Substitutions in a minibinder against a Chloroflexota carbonic anhydrase

The starting design is a 63-residue helical minibinder aimed at a carbonic anhydrase from Chloroflexota. All structures and binding outcomes here come from computer prediction, with nothing measured in an assay.

Target sequence: MSKQQLPVIHCDALVVHCMDYRLQKFIQPWITVRFGYDNFDIISLAGAVHDYEMILKYVQMAVQIHNIGTVCLINHEDCRSYGKEGTYKRHKHDLQDAQNKIKALFPHLKVETFFLHLDGTFEPIS

Starting design: NREEREAILRELLIVMAKELTAKEIKSLMRTFRREKKTASGKKKRDIEIFLEEADEALEEMAQ

The binder's first helix lies along target Q28, P29, V33 and Y37, and its loop residue L20 covers target K25 and F26. Its second helix reaches target W30, R34 and the stretch from D119 to F122. From the third, binder F50 meets target V33 and binder K43 sits near target R34. Each trial alters the parent sequence, the best design up to that point.

Problem 1. How does I8T/M16H/K42R compare with the starting design?

Solution. It ranks better and becomes the parent sequence. In the first helix, T8 keeps isoleucine's contact with target Y37, and H16 keeps methionine's with target Q28 and P29. R42 forms a salt bridge to target D38, where lysine had no lasting partner. That bridge may help, but no substitution is tested alone.

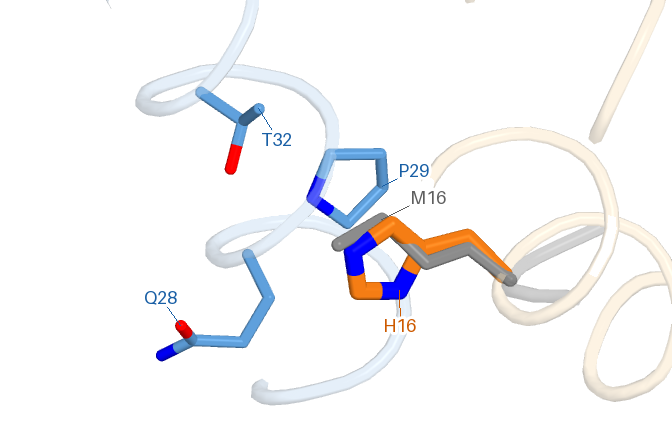
M16H beside target Q28, P29 and T32, with the old side chain gray, the new one orange and target residues blue. Only one of the repeated predictions is pictured each time, with dashes for its possible hydrogen bonds; the text goes by what most predictions agree on, which may be fewer bonds.

Problem 2. What does L20Y do in the loop?

Solution. It comes out far behind in the prediction. Tyrosine keeps leucine's contacts with target K25 and F26 and adds a hydrogen bond to that lysine's backbone. However, binder R5 and L12 lose target Y37, suggesting that the larger ring displaces the first helix.

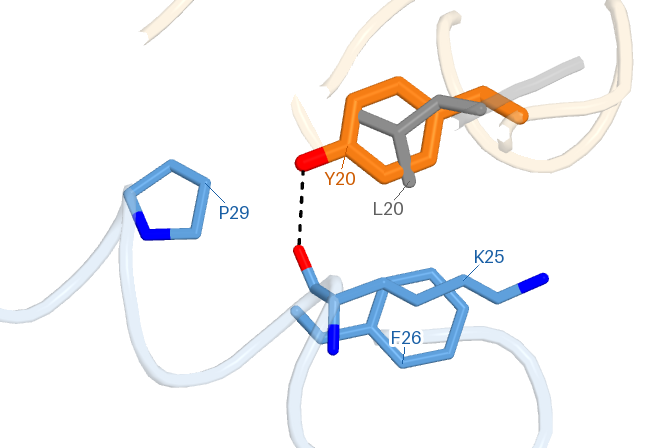
L20Y with target K25, F26 and P29.

Problem 3. What follows from H16N?

Solution. The ranking is about level, and the parent sequence stays. The smaller asparagine retains target P29 but gives up Q28, so that contact appears dispensable.

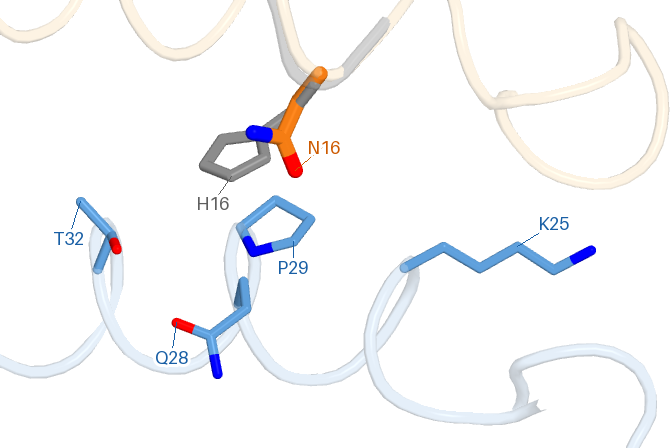
H16N with target K25, Q28, P29 and T32.

Problem 4. How does L20A fare?

Solution. It is a predicted loss. Alanine falls short of target K25 and F26, both of which leucine covers. Taken with the tyrosine result, this suggests a site suited to a medium-sized hydrophobic side chain.

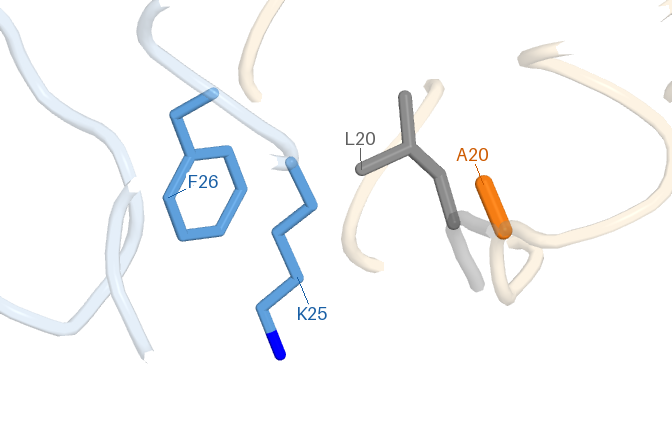
L20A with target K25 and F26.

Problem 5. What is the effect of I47R in the third helix?

Solution. The design ranks worse. Isoleucine only grazes target V33, while arginine brings a positive charge near target R34. Repulsion is a plausible cause, although binder K43 no longer sits close to that arginine.

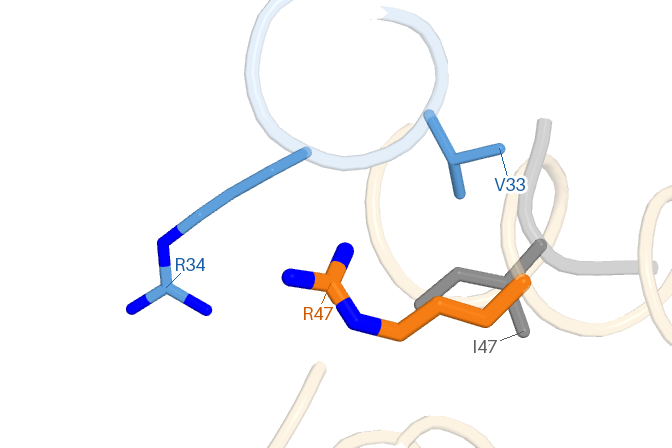
I47R with target V33 and R34.

Problem 6. Where does T8R/L28W/E35Q rank?

Solution. It ranks far worse, and the model cannot place the binder reliably. In the parent sequence, T8 touches target Y37, L28 rests against target F122, and E35 bonds to target W30 and R34. Tryptophan's bulk or the lost negative charge could be responsible, but the effects cannot be separated.

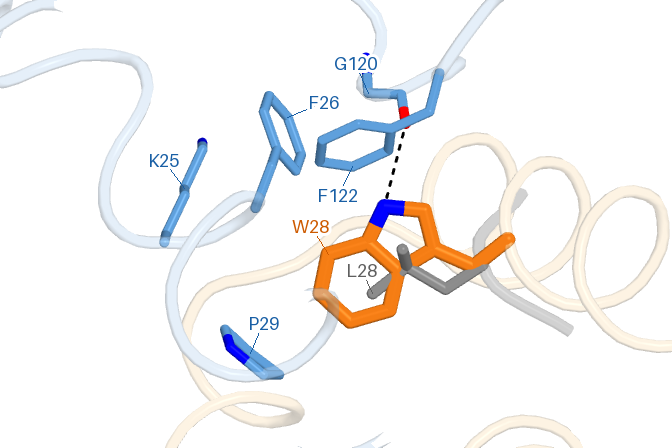
L28W with target K25, F26, P29, G120 and F122.

Problem 7. What happens with L13H/E35P/F50Y?

Solution. The predicted loss is large, and the binding position is uncertain. Binder L13 and F50, previously at the edge of target V33 and against it respectively, become more polar. Proline removes glutamate's bonds to target W30 and R34 and may distort the second helix. Any of these could contribute.

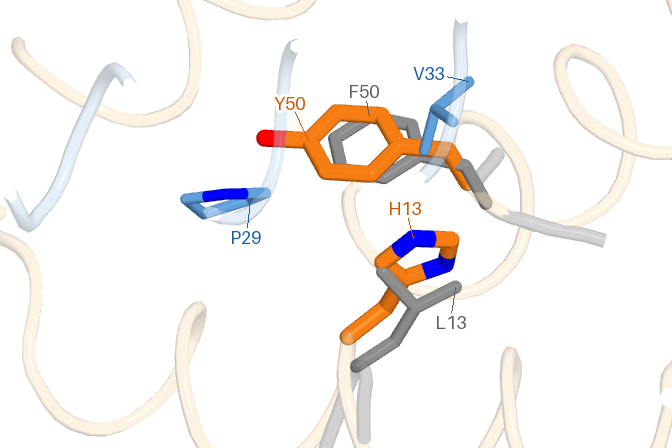
F50Y and L13H with target P29 and V33.

Problem 8. How does T8F/T31V/F32L compare?

Solution. It falls far behind in the prediction, with no dependable arrangement of the complex. Before substitution, binder T8 meets target Y37, T31 skims target W30, and F32 lies across target W30 and V33. Leucine may fill that last site poorly, though the trial cannot single it out.

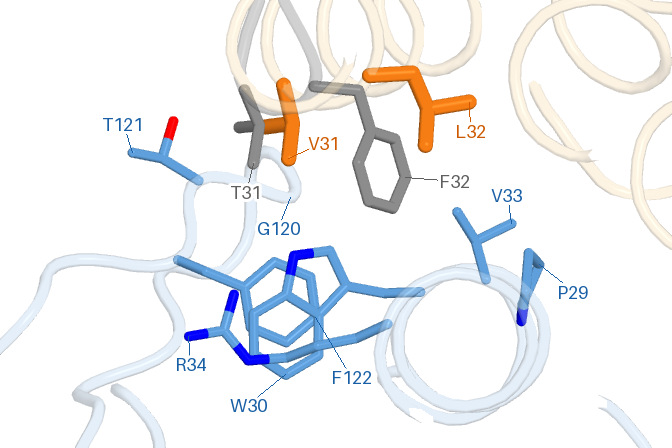
F32L and T31V with target P29, W30, V33, R34, G120, T121 and F122.

Problem 9. What does L13W/E24Q/K43Y bring?

Solution. It brings a large predicted loss. Binder W13 expands a marginal contact to cover target P29, T32 and V33, and Y43 replaces a repulsive charge with a hydrogen bond to target R34. But Q24 loses glutamate's salt bridge to target K25, and binder L20 leaves target F26. The new contacts apparently fail to compensate, though the cause is unresolved.

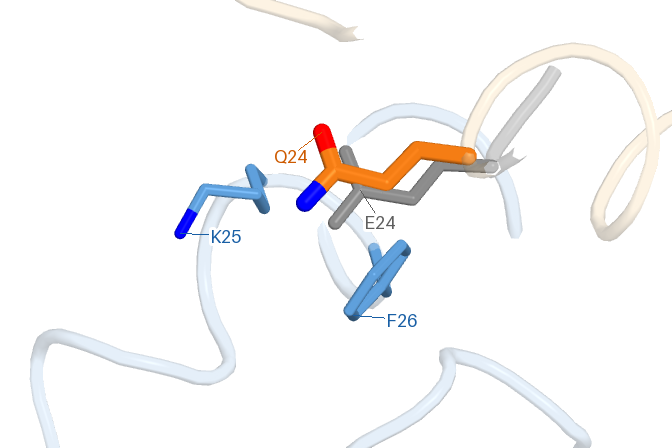
E24Q with target K25 and F26.

Problem 10. What is the outcome of L9A/L12V/R42K?

Solution. The variant ranks far worse and has no trustworthy placement. Binder L12, which touches target Y37, and L9, which brushes target T32 and Y37, both shrink, while the arginine paired with target D38 reverts to lysine. Thinner hydrophobic cover is one possible explanation.

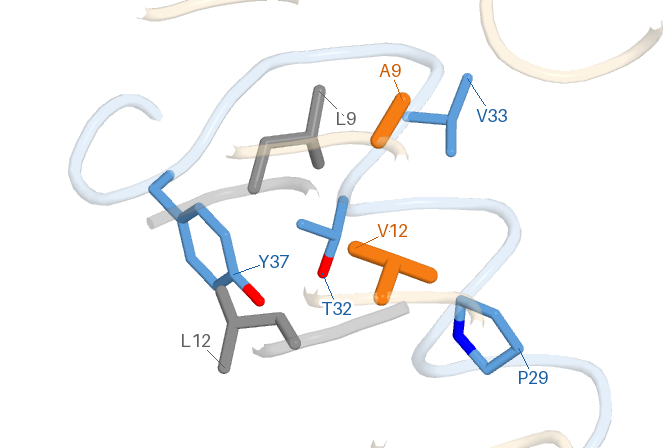
L12V and L9A with target P29, T32, V33 and Y37.

Problem 11. What does K43E do in the third helix?

Solution. It comes out far ahead in the prediction and is carried forward. Lysine held a positive charge beside target R34, whereas glutamate settles against that arginine, probably turning repulsion into attraction. Binder R42 also trades its bridge to target D38 for hydrogen bonds to the backbone of target V33 and R34.

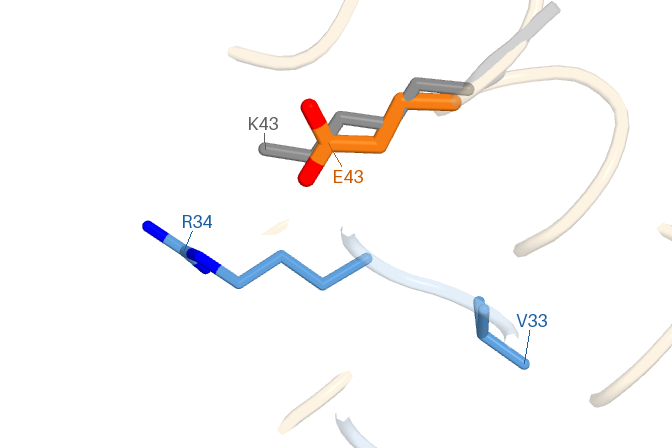
K43E with target V33 and R34.

Problem 12. How does S27T/T31V/S40K fare?

Solution. This is a predicted gain, and all three substitutions join the parent sequence. Binder T27 exchanges serine's hydrogen bond to the target D119 backbone for contact with target G120. V31 meets target F122 as threonine did, but with a wholly nonpolar side chain. Loop position 40 has no regular partner before or after. Better packing may explain the gain, though the credit cannot be divided.

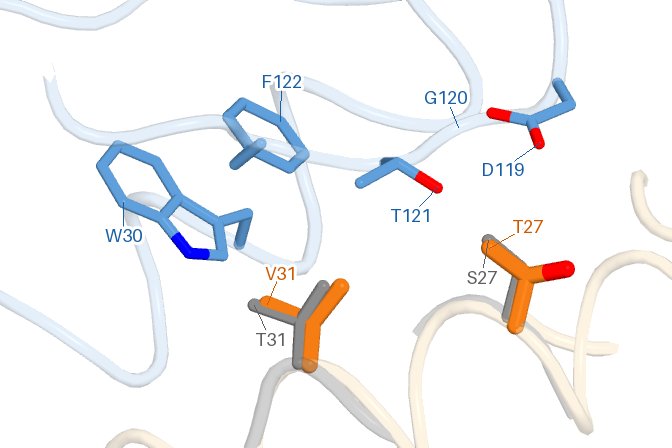
T31V and S27T with target W30, D119, G120, T121 and F122.

Problem 13. What follows from L28Y in the second helix?

Solution. The design ranks far worse. Leucine touches target F26 and F122. Tyrosine leaves F122 for target P29 and W30 and hydrogen bonds to the F26 backbone, while binder E43 loses its salt bridge to target R34. The ring seems too large to fit without disturbing the interface.

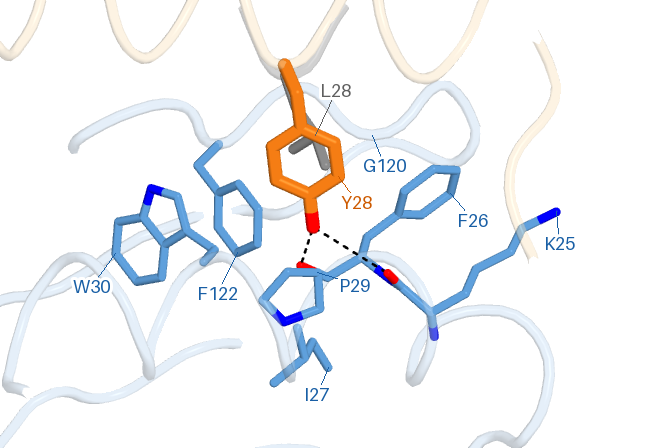
L28Y with target K25, F26, I27, P29, W30, G120 and F122.

Problem 14. Where does T27N stand?

Solution. It comes out behind in the prediction. Asparagine regains the hydrogen bond to the target D119 backbone that serine made, but loses threonine's contact with target G120. A snug fit seems more valuable here than that bond.

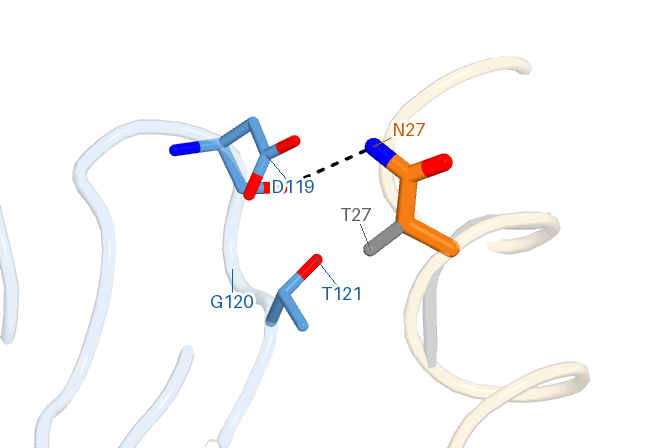
T27N with target D119, G120 and T121.

Problem 15. What is the effect of E43F?

Solution. A large predicted loss follows. Phenylalanine lies against target V33 and R34 but cannot make glutamate's salt bridge to the arginine, and binder R42 loses its bond to the target V33 backbone. Together with K43E, this suggests that negative charge matters more here than contact area.

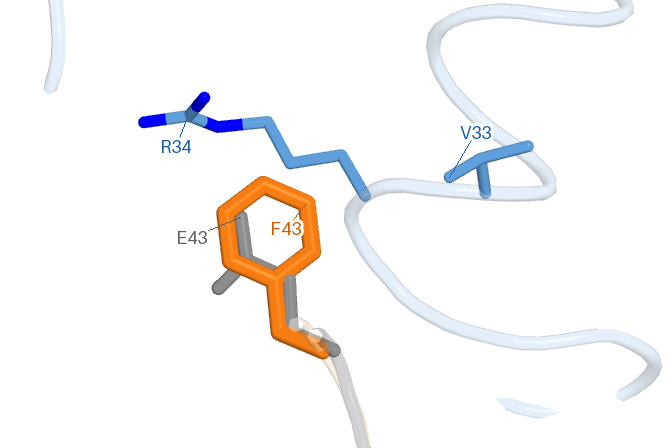
E43F with target V33 and R34.

Problem 16. How does L12Y/E24L/F32L compare?

Solution. It ranks far worse, and the model finds no convincing placement. The substitutions enlarge the residue touching target Y37, remove the charge paired with target K25, and take away the ring against target W30 and V33. Both variants containing F32L fare badly, but neither isolates it.

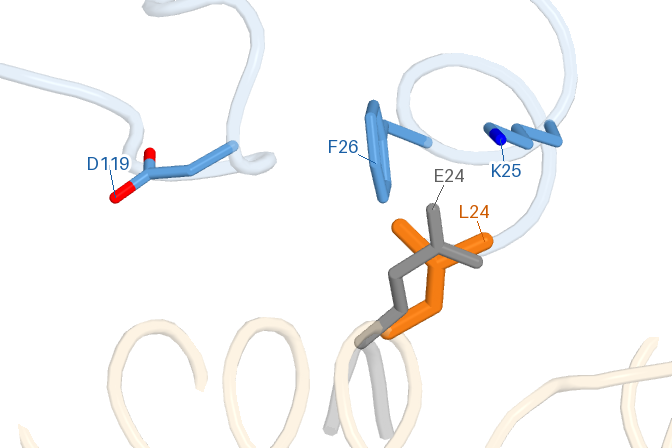
E24L with target K25, F26 and D119, the variant laid onto the earlier design's pose.

Problem 17. What happens with E19F/L28A/E43L?

Solution. The variant lands far behind in the prediction, and the binder sits differently. Binder F19 finds no consistent partner, where glutamate grazed target K25. A28 loses leucine's contacts with target F26 and F122, and L43 touches target R34 without a salt bridge. Those two losses are plausible causes.

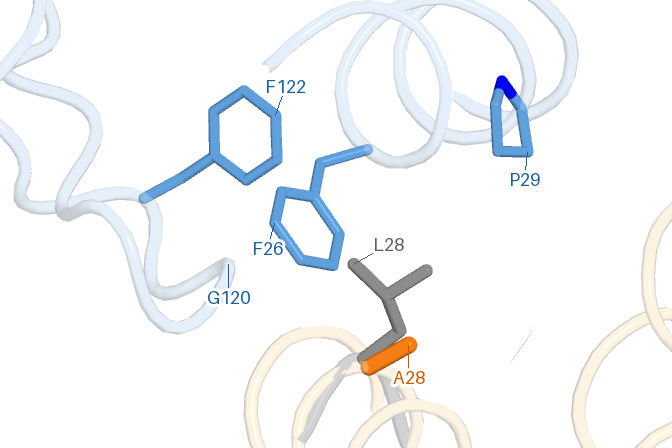
L28A with target F26, P29, G120 and F122.

Problem 18. What does H16M do?

Solution. The predicted result is essentially unchanged, so histidine stays. Methionine touches the same target Q28 and P29. The position appears tolerant, and M16H probably contributed little to the first trial's gain.

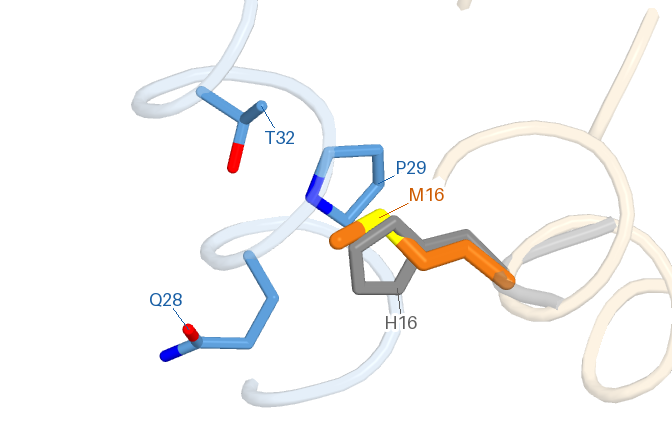
H16M with target Q28, P29 and T32.

The best design overall comes from trial 12 and carries I8T/M16H/S27T/T31V/S40K/K42R/K43E. It ranks far better than the start, with a confidently predicted interface.

Final design: NREEREATLRELLIVHAKELTAKEIKTLMRVFRREKKTAKGREKRDIEIFLEEADEALEEMAQ

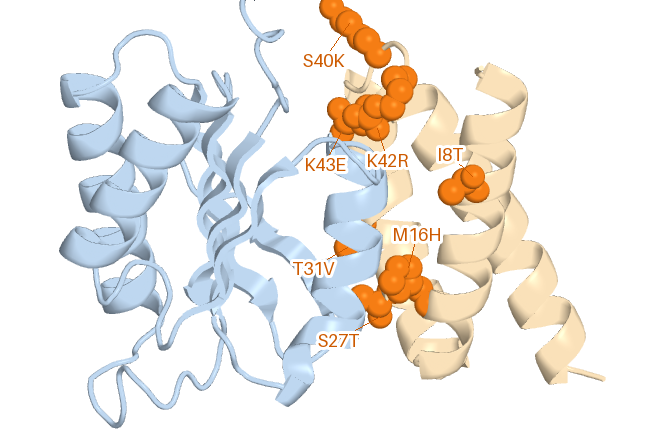
The whole final complex, with the target pale blue, the binder pale orange and side chains that differ from the start as orange spheres.

The predictions favor negative charge facing target R34, most clearly glutamate at binder position 43, with binder E35 also pairing there. They favor leucine at binder 20, against target K25 and F26, and at binder 28, against target F26 and F122. At binder 27, threonine beside target G120 is preferred to asparagine, while position 16 accepts histidine, methionine or asparagine.

Support is less direct for binder E24 at target K25, L12 at target Y37, V31 at target F122, F32 and F50 around target V33, and R42 along the target backbone, since these change only in groups. The predictions argue against positive charge at binder 43 or 47, tyrosine at 20 or 28, alanine at 20, and giving up the salt bridge at 43 for hydrophobic contact.